# Designing a minibinder against an S4 domain protein

Our target is an RNA-binding S4 domain-containing protein from Verrucomicrobiales.

Target sequence: MADSRADKWLWATRFFKTRAQAAKACTAGKVKRAGHPVKPAADLKIDDVLEIPFPEGPGVRTIRVKTTISLRVGAPLARECYEDLTPPEVYAHLKQVMAERRQAGLGRPTKRERRQIGRVRGFWD

Starting binder: DEFIELVLEALKILQQYDEKYRELKREYAKTLEAELEEAYESGESVEEFKEVLKEILAQFKEDVEEFERRKRRQ

The predicted pose of the binder on its target:
Amino acid sequence: MADSRADKWLWATRFFKTRAQAAKACTAGKVKRAGHPVKPAADLKIDDVLEIPFPEGPGVRTIRVKTTISLRVGAPLARECYEDLTPPEVYAHLKQVMAERRQAGLGRPTKRERRQIGRVRGFWD
Amino acid sequence: DEFIELVLEALKILQQYDEKYRELKREYAKTLEAELEEAYESGESVEEFKEVLKEILAQFKEDVEEFERRKRRQ
Repeated sequence: MADSRADKWLWATRFFKTRAQAAKACTAGKVKRAGHPVKPAADLKIDDVLEIPFPEGPGVRTIRVKTTISLRVGAPLARECYEDLTPPEVYAHLKQVMAERRQAGLGRPTKRERRQIGRVRGFWD
Repeated sequence: DEFIELVLEALKILQQYDEKYRELKREYAKTLEAELEEAYESGESVEEFKEVLKEILAQFKEDVEEFERRKRRQ
């Protein structure tokens, strides 16, 4: 089964918000497998090791593909689809950058948002 | 809440598709719910969220077309 396109997998596992963004990163040569640029249509296989740029800053994630999915999932399930090989110091720097950006989002209501989400969760049932 | 209303509208679009796509519709419904949760966490704007939902619906429609292509080959 060799039907998992790189751009779709990168989108499905939440490395990019849109498949077009994932494809653009691939075409620009920013996503690499074994040091070589990955084409958007390239078939990913289990155990492929990818270097994937952070969309919000410099640096790359290094990950090993564990599961080839084609449907976008939530963050917990997405993390189950790869093994994170990224050096911890890369994340330490990004955490500081993200904390600075989170200050711009102060005042976001959370308890009201949780109450409304039940309308979506019950839609099919 | 505009975010929830946008997701409900997207779910109604999925609902319009034939029952033969039931499993695909269920999987995309899970995707839409997950995206709403992420939008609440990220603080993204309504306009950014609209673009994300538009992309999800486009991918659903592409998967429907792929389903039909596989059916044609049987």

Nothing here is measured in a laboratory: structures and outcomes alike are computed predictions.

## The second helix and the target's arginines

We begin with Glu5Thr/Glu35Trp, which comes out far behind the starting design in the prediction. Glu5, on the binder's first helix, forms a salt bridge with target Arg119, while Glu35, on the second, pairs with target Arg14 and Arg72. Neutral replacements cannot balance those positive charges, which may be why the variant has no reliable placement.

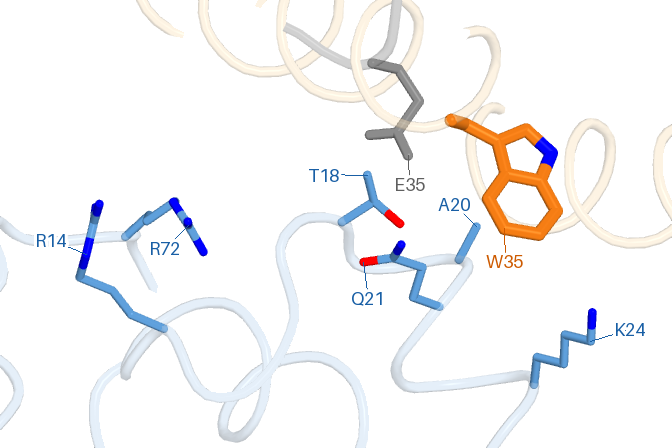
Glu35Trp near target Arg14 and Arg72, with the old side chain gray, the new one orange and target residues blue. Dashes in these pictures mark polar contacts in a single prediction; the discussion ignores those that don't recur across predictions.

Next is Thr31Ala/Glu35Val, and the prediction puts it far behind too. Binder Thr31 rests against target Arg72 and hydrogen-bonds to its backbone. Alanine lacks threonine's hydroxyl, and valine removes the nearby acid. No convincing complex emerges, plausibly because Arg72 loses its polar partners.

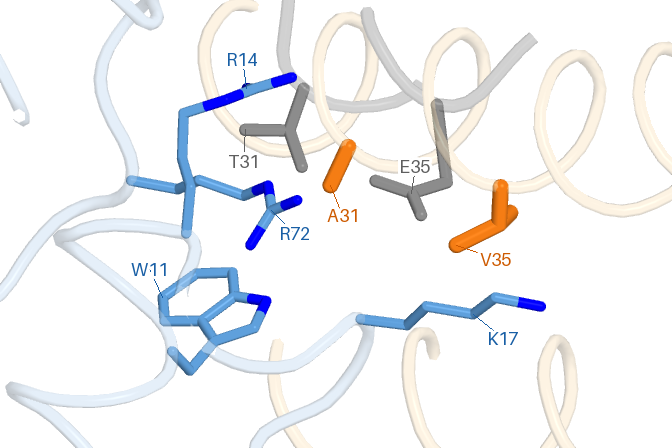
Thr31Ala/Glu35Val beside target Arg14 and Arg72.

## The third helix and its surroundings

Glu41Asp/Gly43Ser/Glu55Gly falls far behind in the prediction. Binder Glu41 and the loop residue Gly43 hardly engage the target, but Glu55, on the third helix, lies against target Thr18. Glycine removes that side chain and tends to loosen helices, a possible reason the docking becomes uncertain.

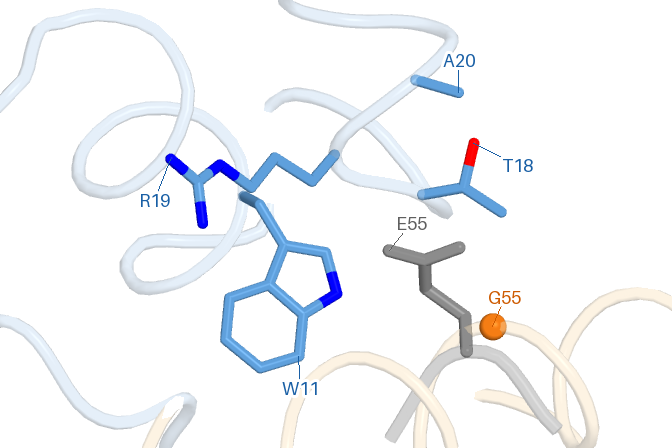
Glu55Gly overlaid on the earlier pose, near target Thr18 and Arg19.

What about Ile56Leu/Gln59Asn? It comes out far behind in the prediction. On the third helix, Ile56 only grazes target Trp11, while Gln59 leans on that ring and hydrogen-bonds to target Arg19. Both edits are conservative, and the contacts don't explain why the binder can no longer be placed reliably.

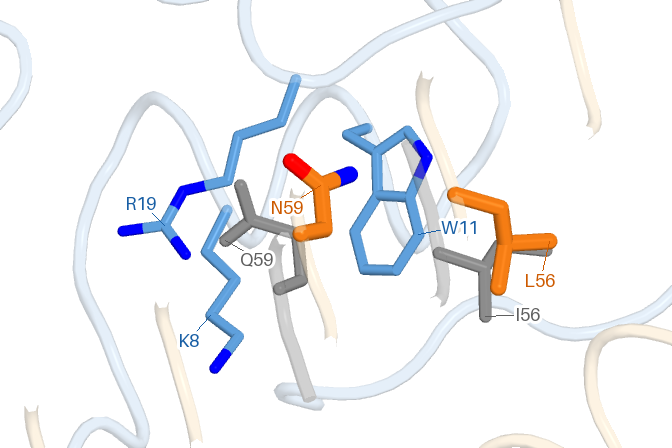
Ile56Leu/Gln59Asn with target Lys8, Trp11 and Arg19.

The prediction also leaves Glu33Arg/Leu36Gly/Glu55Arg far behind. On the second helix, Glu33 pairs with target Arg121, and Leu36 covers target Ile117 and Val120. The edits strip away that hydrophobic cover and bring positive charge toward a basic surface. Either could account for the unresolved docking.

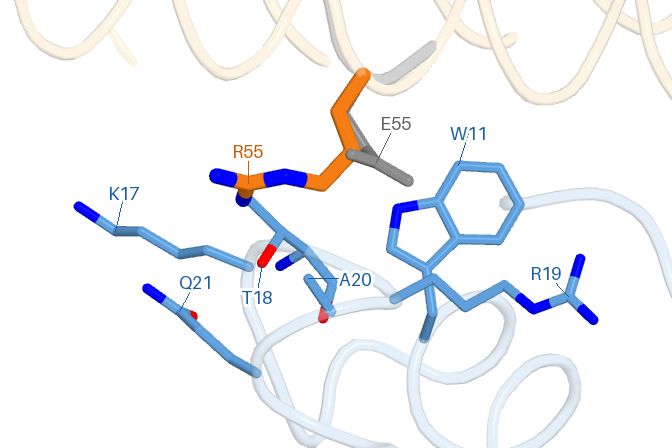
Glu55Arg overlaid on the earlier pose, near target Lys17, Thr18 and Arg19.

With Tyr40Lys/Gln59Asn, we land far behind in the prediction. Tyr40, on the second helix, only brushes target Glu113, and lysine trades its ring for a flexible cation. Asparagine shortens the amide reaching target Arg19. Without a trustworthy complex, we cannot apportion blame.

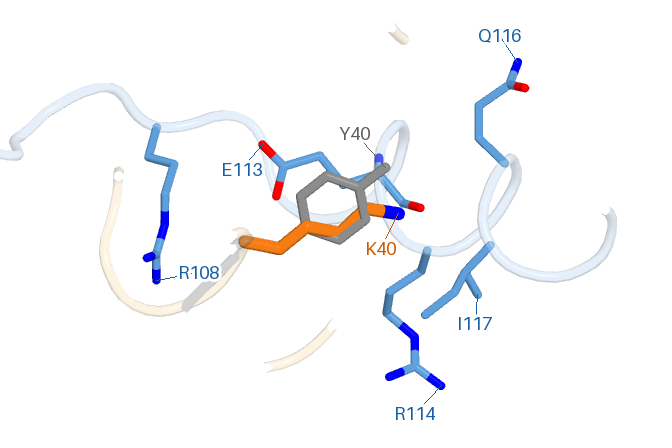
Tyr40Lys overlaid on the earlier pose, near target Glu113, Gln116 and Ile117.

Now take Glu51Val/Glu55Asp/Gln59Asn, which comes out far ahead in the prediction. Binder Asp55 keeps glutamate's contact with target Thr18, adds one with Arg19, and hydrogen-bonds to the backbone of Arg19 and Ala20. The shorter acid seems well placed to meet backbone amides at the start of a target helix. Binder Asn59 still engages target Trp11 and Arg19, and Val51 skims target Thr18, where Glu51 had no lasting contact.

Asp55 is a tempting explanation, but no variant isolates it. All three edits carry forward into our running best, the incumbent.

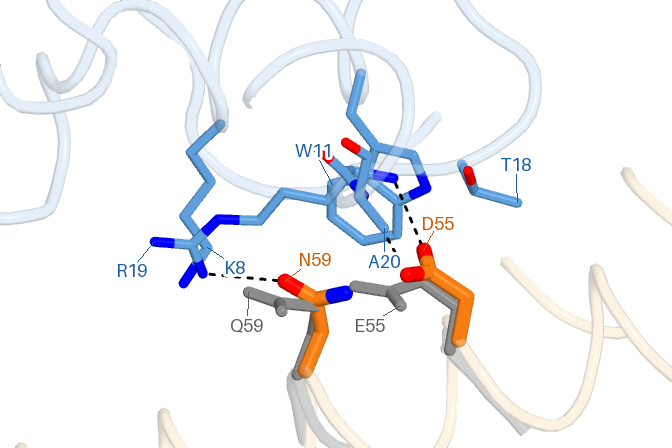
Glu55Asp/Gln59Asn facing target Trp11, Thr18, Arg19 and Ala20.

Against this incumbent, Glu5Asp/Leu8Gly/Asp55Leu is predicted to finish far behind. Binder Glu5 and Leu8 both meet target Arg119; one is shortened and the other loses its side chain. Leucine at 55 cannot accept aspartate's hydrogen bonds, which probably contributes to the lack of a dependable pose.

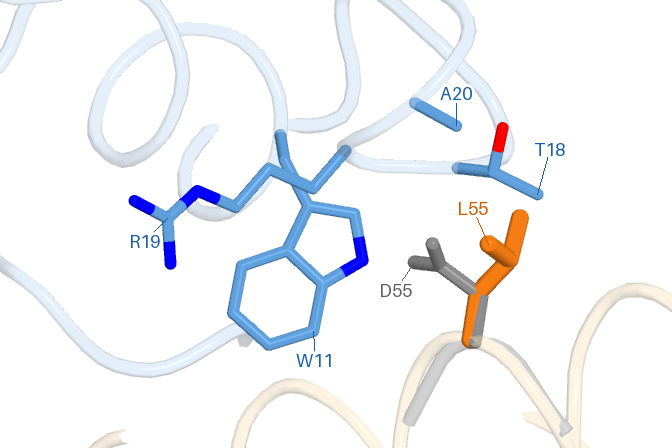
Asp55Leu overlaid on the earlier pose, beside target Thr18, Arg19 and Ala20.

Gln15Tyr/Glu44Tyr/Asp55Thr likewise comes out far behind in the prediction. Binder Gln15 lies against target Phe123 and Trp124, and Glu44, in the loop, just reaches target Lys17. The variant's placement is unclear. Threonine, though polar, may be a poor substitute for a carboxylate, but the bulky tyrosines could also be responsible.

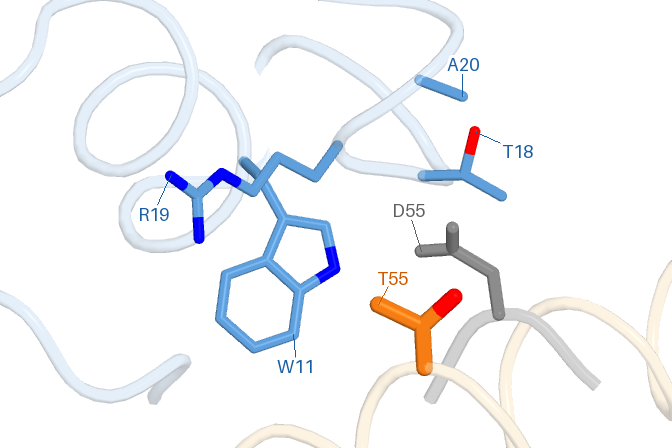
Asp55Thr beside target Thr18, Arg19 and Ala20.

## The target's C-terminal helix and tail

Val7Leu/Lys25Met/Glu37Arg comes out behind in the prediction. In the incumbent, these binder positions touch target Val120, Trp124 and Ile117, respectively. None of the replacements holds a contact. The binder shifts, gaining interactions with target Lys17 and Arg115 while its first helix leaves Gln116 and Arg119, apparently a poor exchange.

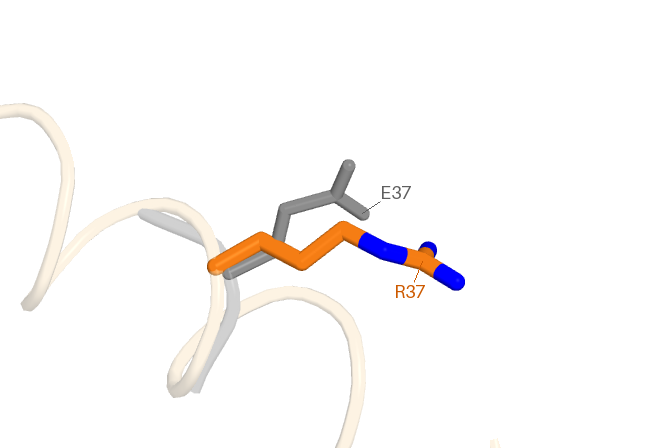
Glu37Arg with the old binder overlaid on the new pose and no target residue near enough to draw.

For Glu33Trp/Leu36Tyr/Asn59Arg, the predicted result is far behind. The binder moves, and its new aromatics lose the hold that Glu33 and Leu36 had on target Ile117, Val120 and Arg121. Binder Arg59 still touches target Trp11 but puts positive charge beside target Arg19. Bulk and repulsion are both plausible causes.

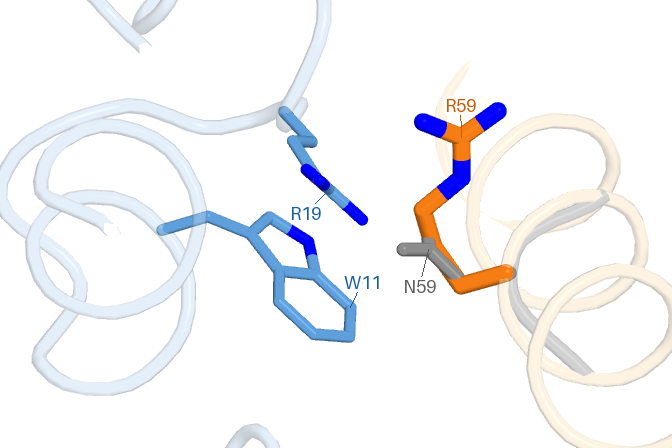
Asn59Arg near target Trp11 and Arg19, with the old binder overlaid on the new pose.

Leu11Phe/Thr31Tyr ends far behind in the prediction as well. Leu11, on the first helix, nestles among target Val120, Phe123 and Trp124, while Thr31 bonds to the backbone of target Arg72. Tyrosine may hold its hydroxyl too far out to keep that bond, though we have no reliable structure to check.

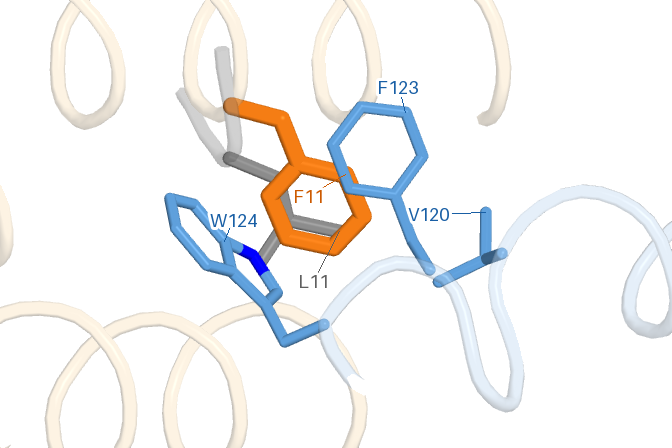
Leu11Phe among target Val120, Phe123 and Trp124.

Then comes Leu11Tyr/Val51Met, about level with the incumbent in the prediction and not retained. Binder Tyr11 keeps leucine's partners, so a ring can fit here. Met51 settles against target Thr18 and binder Glu48 pairs with target Lys17, but other contacts with target Arg119 and Trp124 disappear. Gains and losses may cancel.

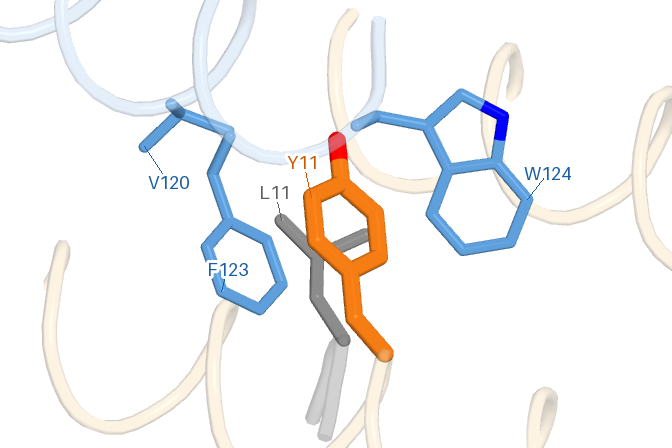
Leu11Tyr among target Val120, Phe123 and Trp124.

Leu11Tyr/Ala29Pro roughly ties in the prediction, so the incumbent stays. Ala29, on the second helix, sits against target Trp124, and proline tends to disrupt helices. The pose shifts, neither edited residue keeps a contact, and other first-helix contacts go too. New interactions with target Lys17 might compensate, but the contacts don't fully explain the tie.

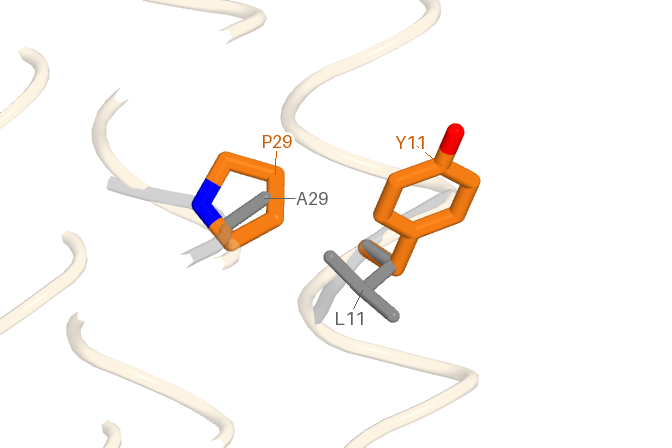
Leu11Tyr/Ala29Pro with the old binder overlaid on the new pose and no target residue near enough to draw.

The prediction finds Leu8Met/Ala29Gly/Ala34Leu about even, and these edits are dropped. Binder Met8 reaches target Phe123 as well as Arg119, and Leu34 firms up a glancing contact with target Val73 and Gly74. Meanwhile Gly29 only grazes target Trp124, and binder Asn59 slips off target Trp11, perhaps offsetting the added packing.

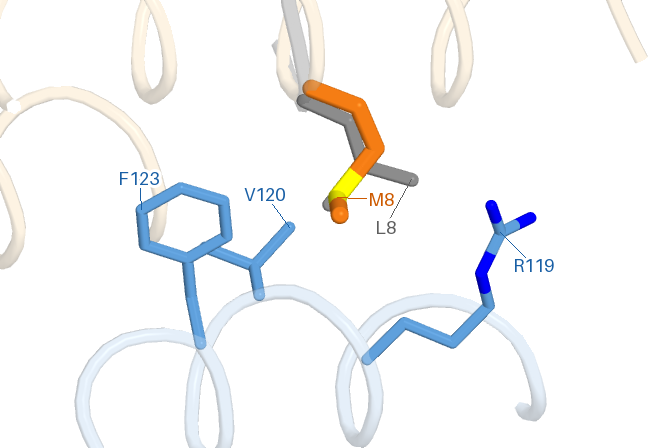
Leu8Met beside target Arg119, Val120 and Phe123.

## Around the target's Arg14 and Lys17

Glu35Asp/Val52Ile comes out ahead in the prediction and becomes the incumbent. Binder Asp35 preserves glutamate's salt bridges with target Arg14 and Arg72, suggesting that charge matters more than length here. On the third helix, the larger Ile52 rests against target Lys17, which valine only brushed. Binder Glu44 and Glu48 also engage that lysine, and Asp55 gains a hydrogen bond to target Trp11. These gains seem to outweigh lost contacts with target Arg114 and Arg119, though neither edit can take sole credit.

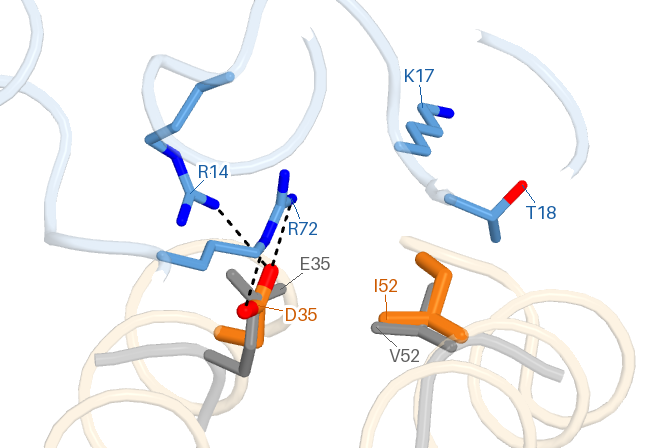
Glu35Asp/Val52Ile with target Arg14, Lys17, Thr18 and Arg72.

## The whole interface

Our best design carries Glu35Asp/Glu51Val/Val52Ile/Glu55Asp/Gln59Asn. It comes out far ahead of the start in the prediction, with a confidently modelled interface.

Final binder: DEFIELVLEALKILQQYDEKYRELKREYAKTLEADLEEAYESGESVEEFKVILKDILANFKEDVEEFERRKRRQ

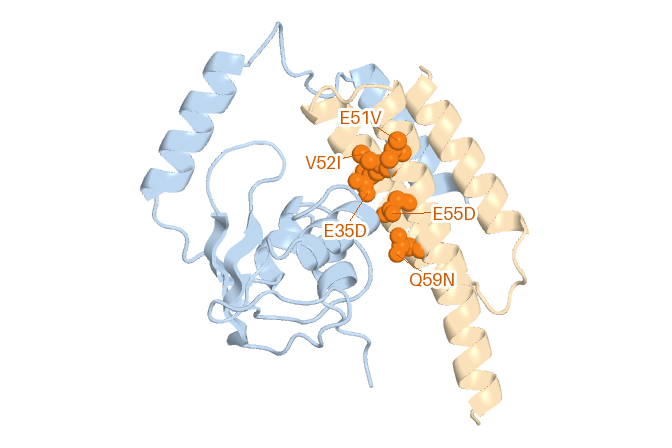
The final complex, with the target pale blue, the binder pale orange and side chains that differ from the start as orange spheres.

So what does this target want? Since every trial combines edits, these lessons are inferences.

The predictions favor acids facing its basic side chains: binder Asp35 for target Arg14 and Arg72, Glu33 for Arg121, Glu44 and Glu48 for Lys17, Glu62 for Arg19, and Asp63 for Lys8. They also favor short hydrogen-bonding groups: binder Asp55 and Asn59 around target Trp11, Arg19 and Ala20, and binder Thr31 at the backbone of target Arg72.

For packing, they favor moderate hydrophobic side chains, with binder Ile52 along target Lys17, and binder Val7, Leu8, Leu11 and Leu36 over target Ile117, Val120 and Phe123. Binder positions 8 and 11 have some latitude, accepting methionine and tyrosine, respectively.

On the binder, the predictions argue against removing the acid at 35 or 55, adding arginine opposite this basic surface, and placing large aromatics at 31, 33 or 36.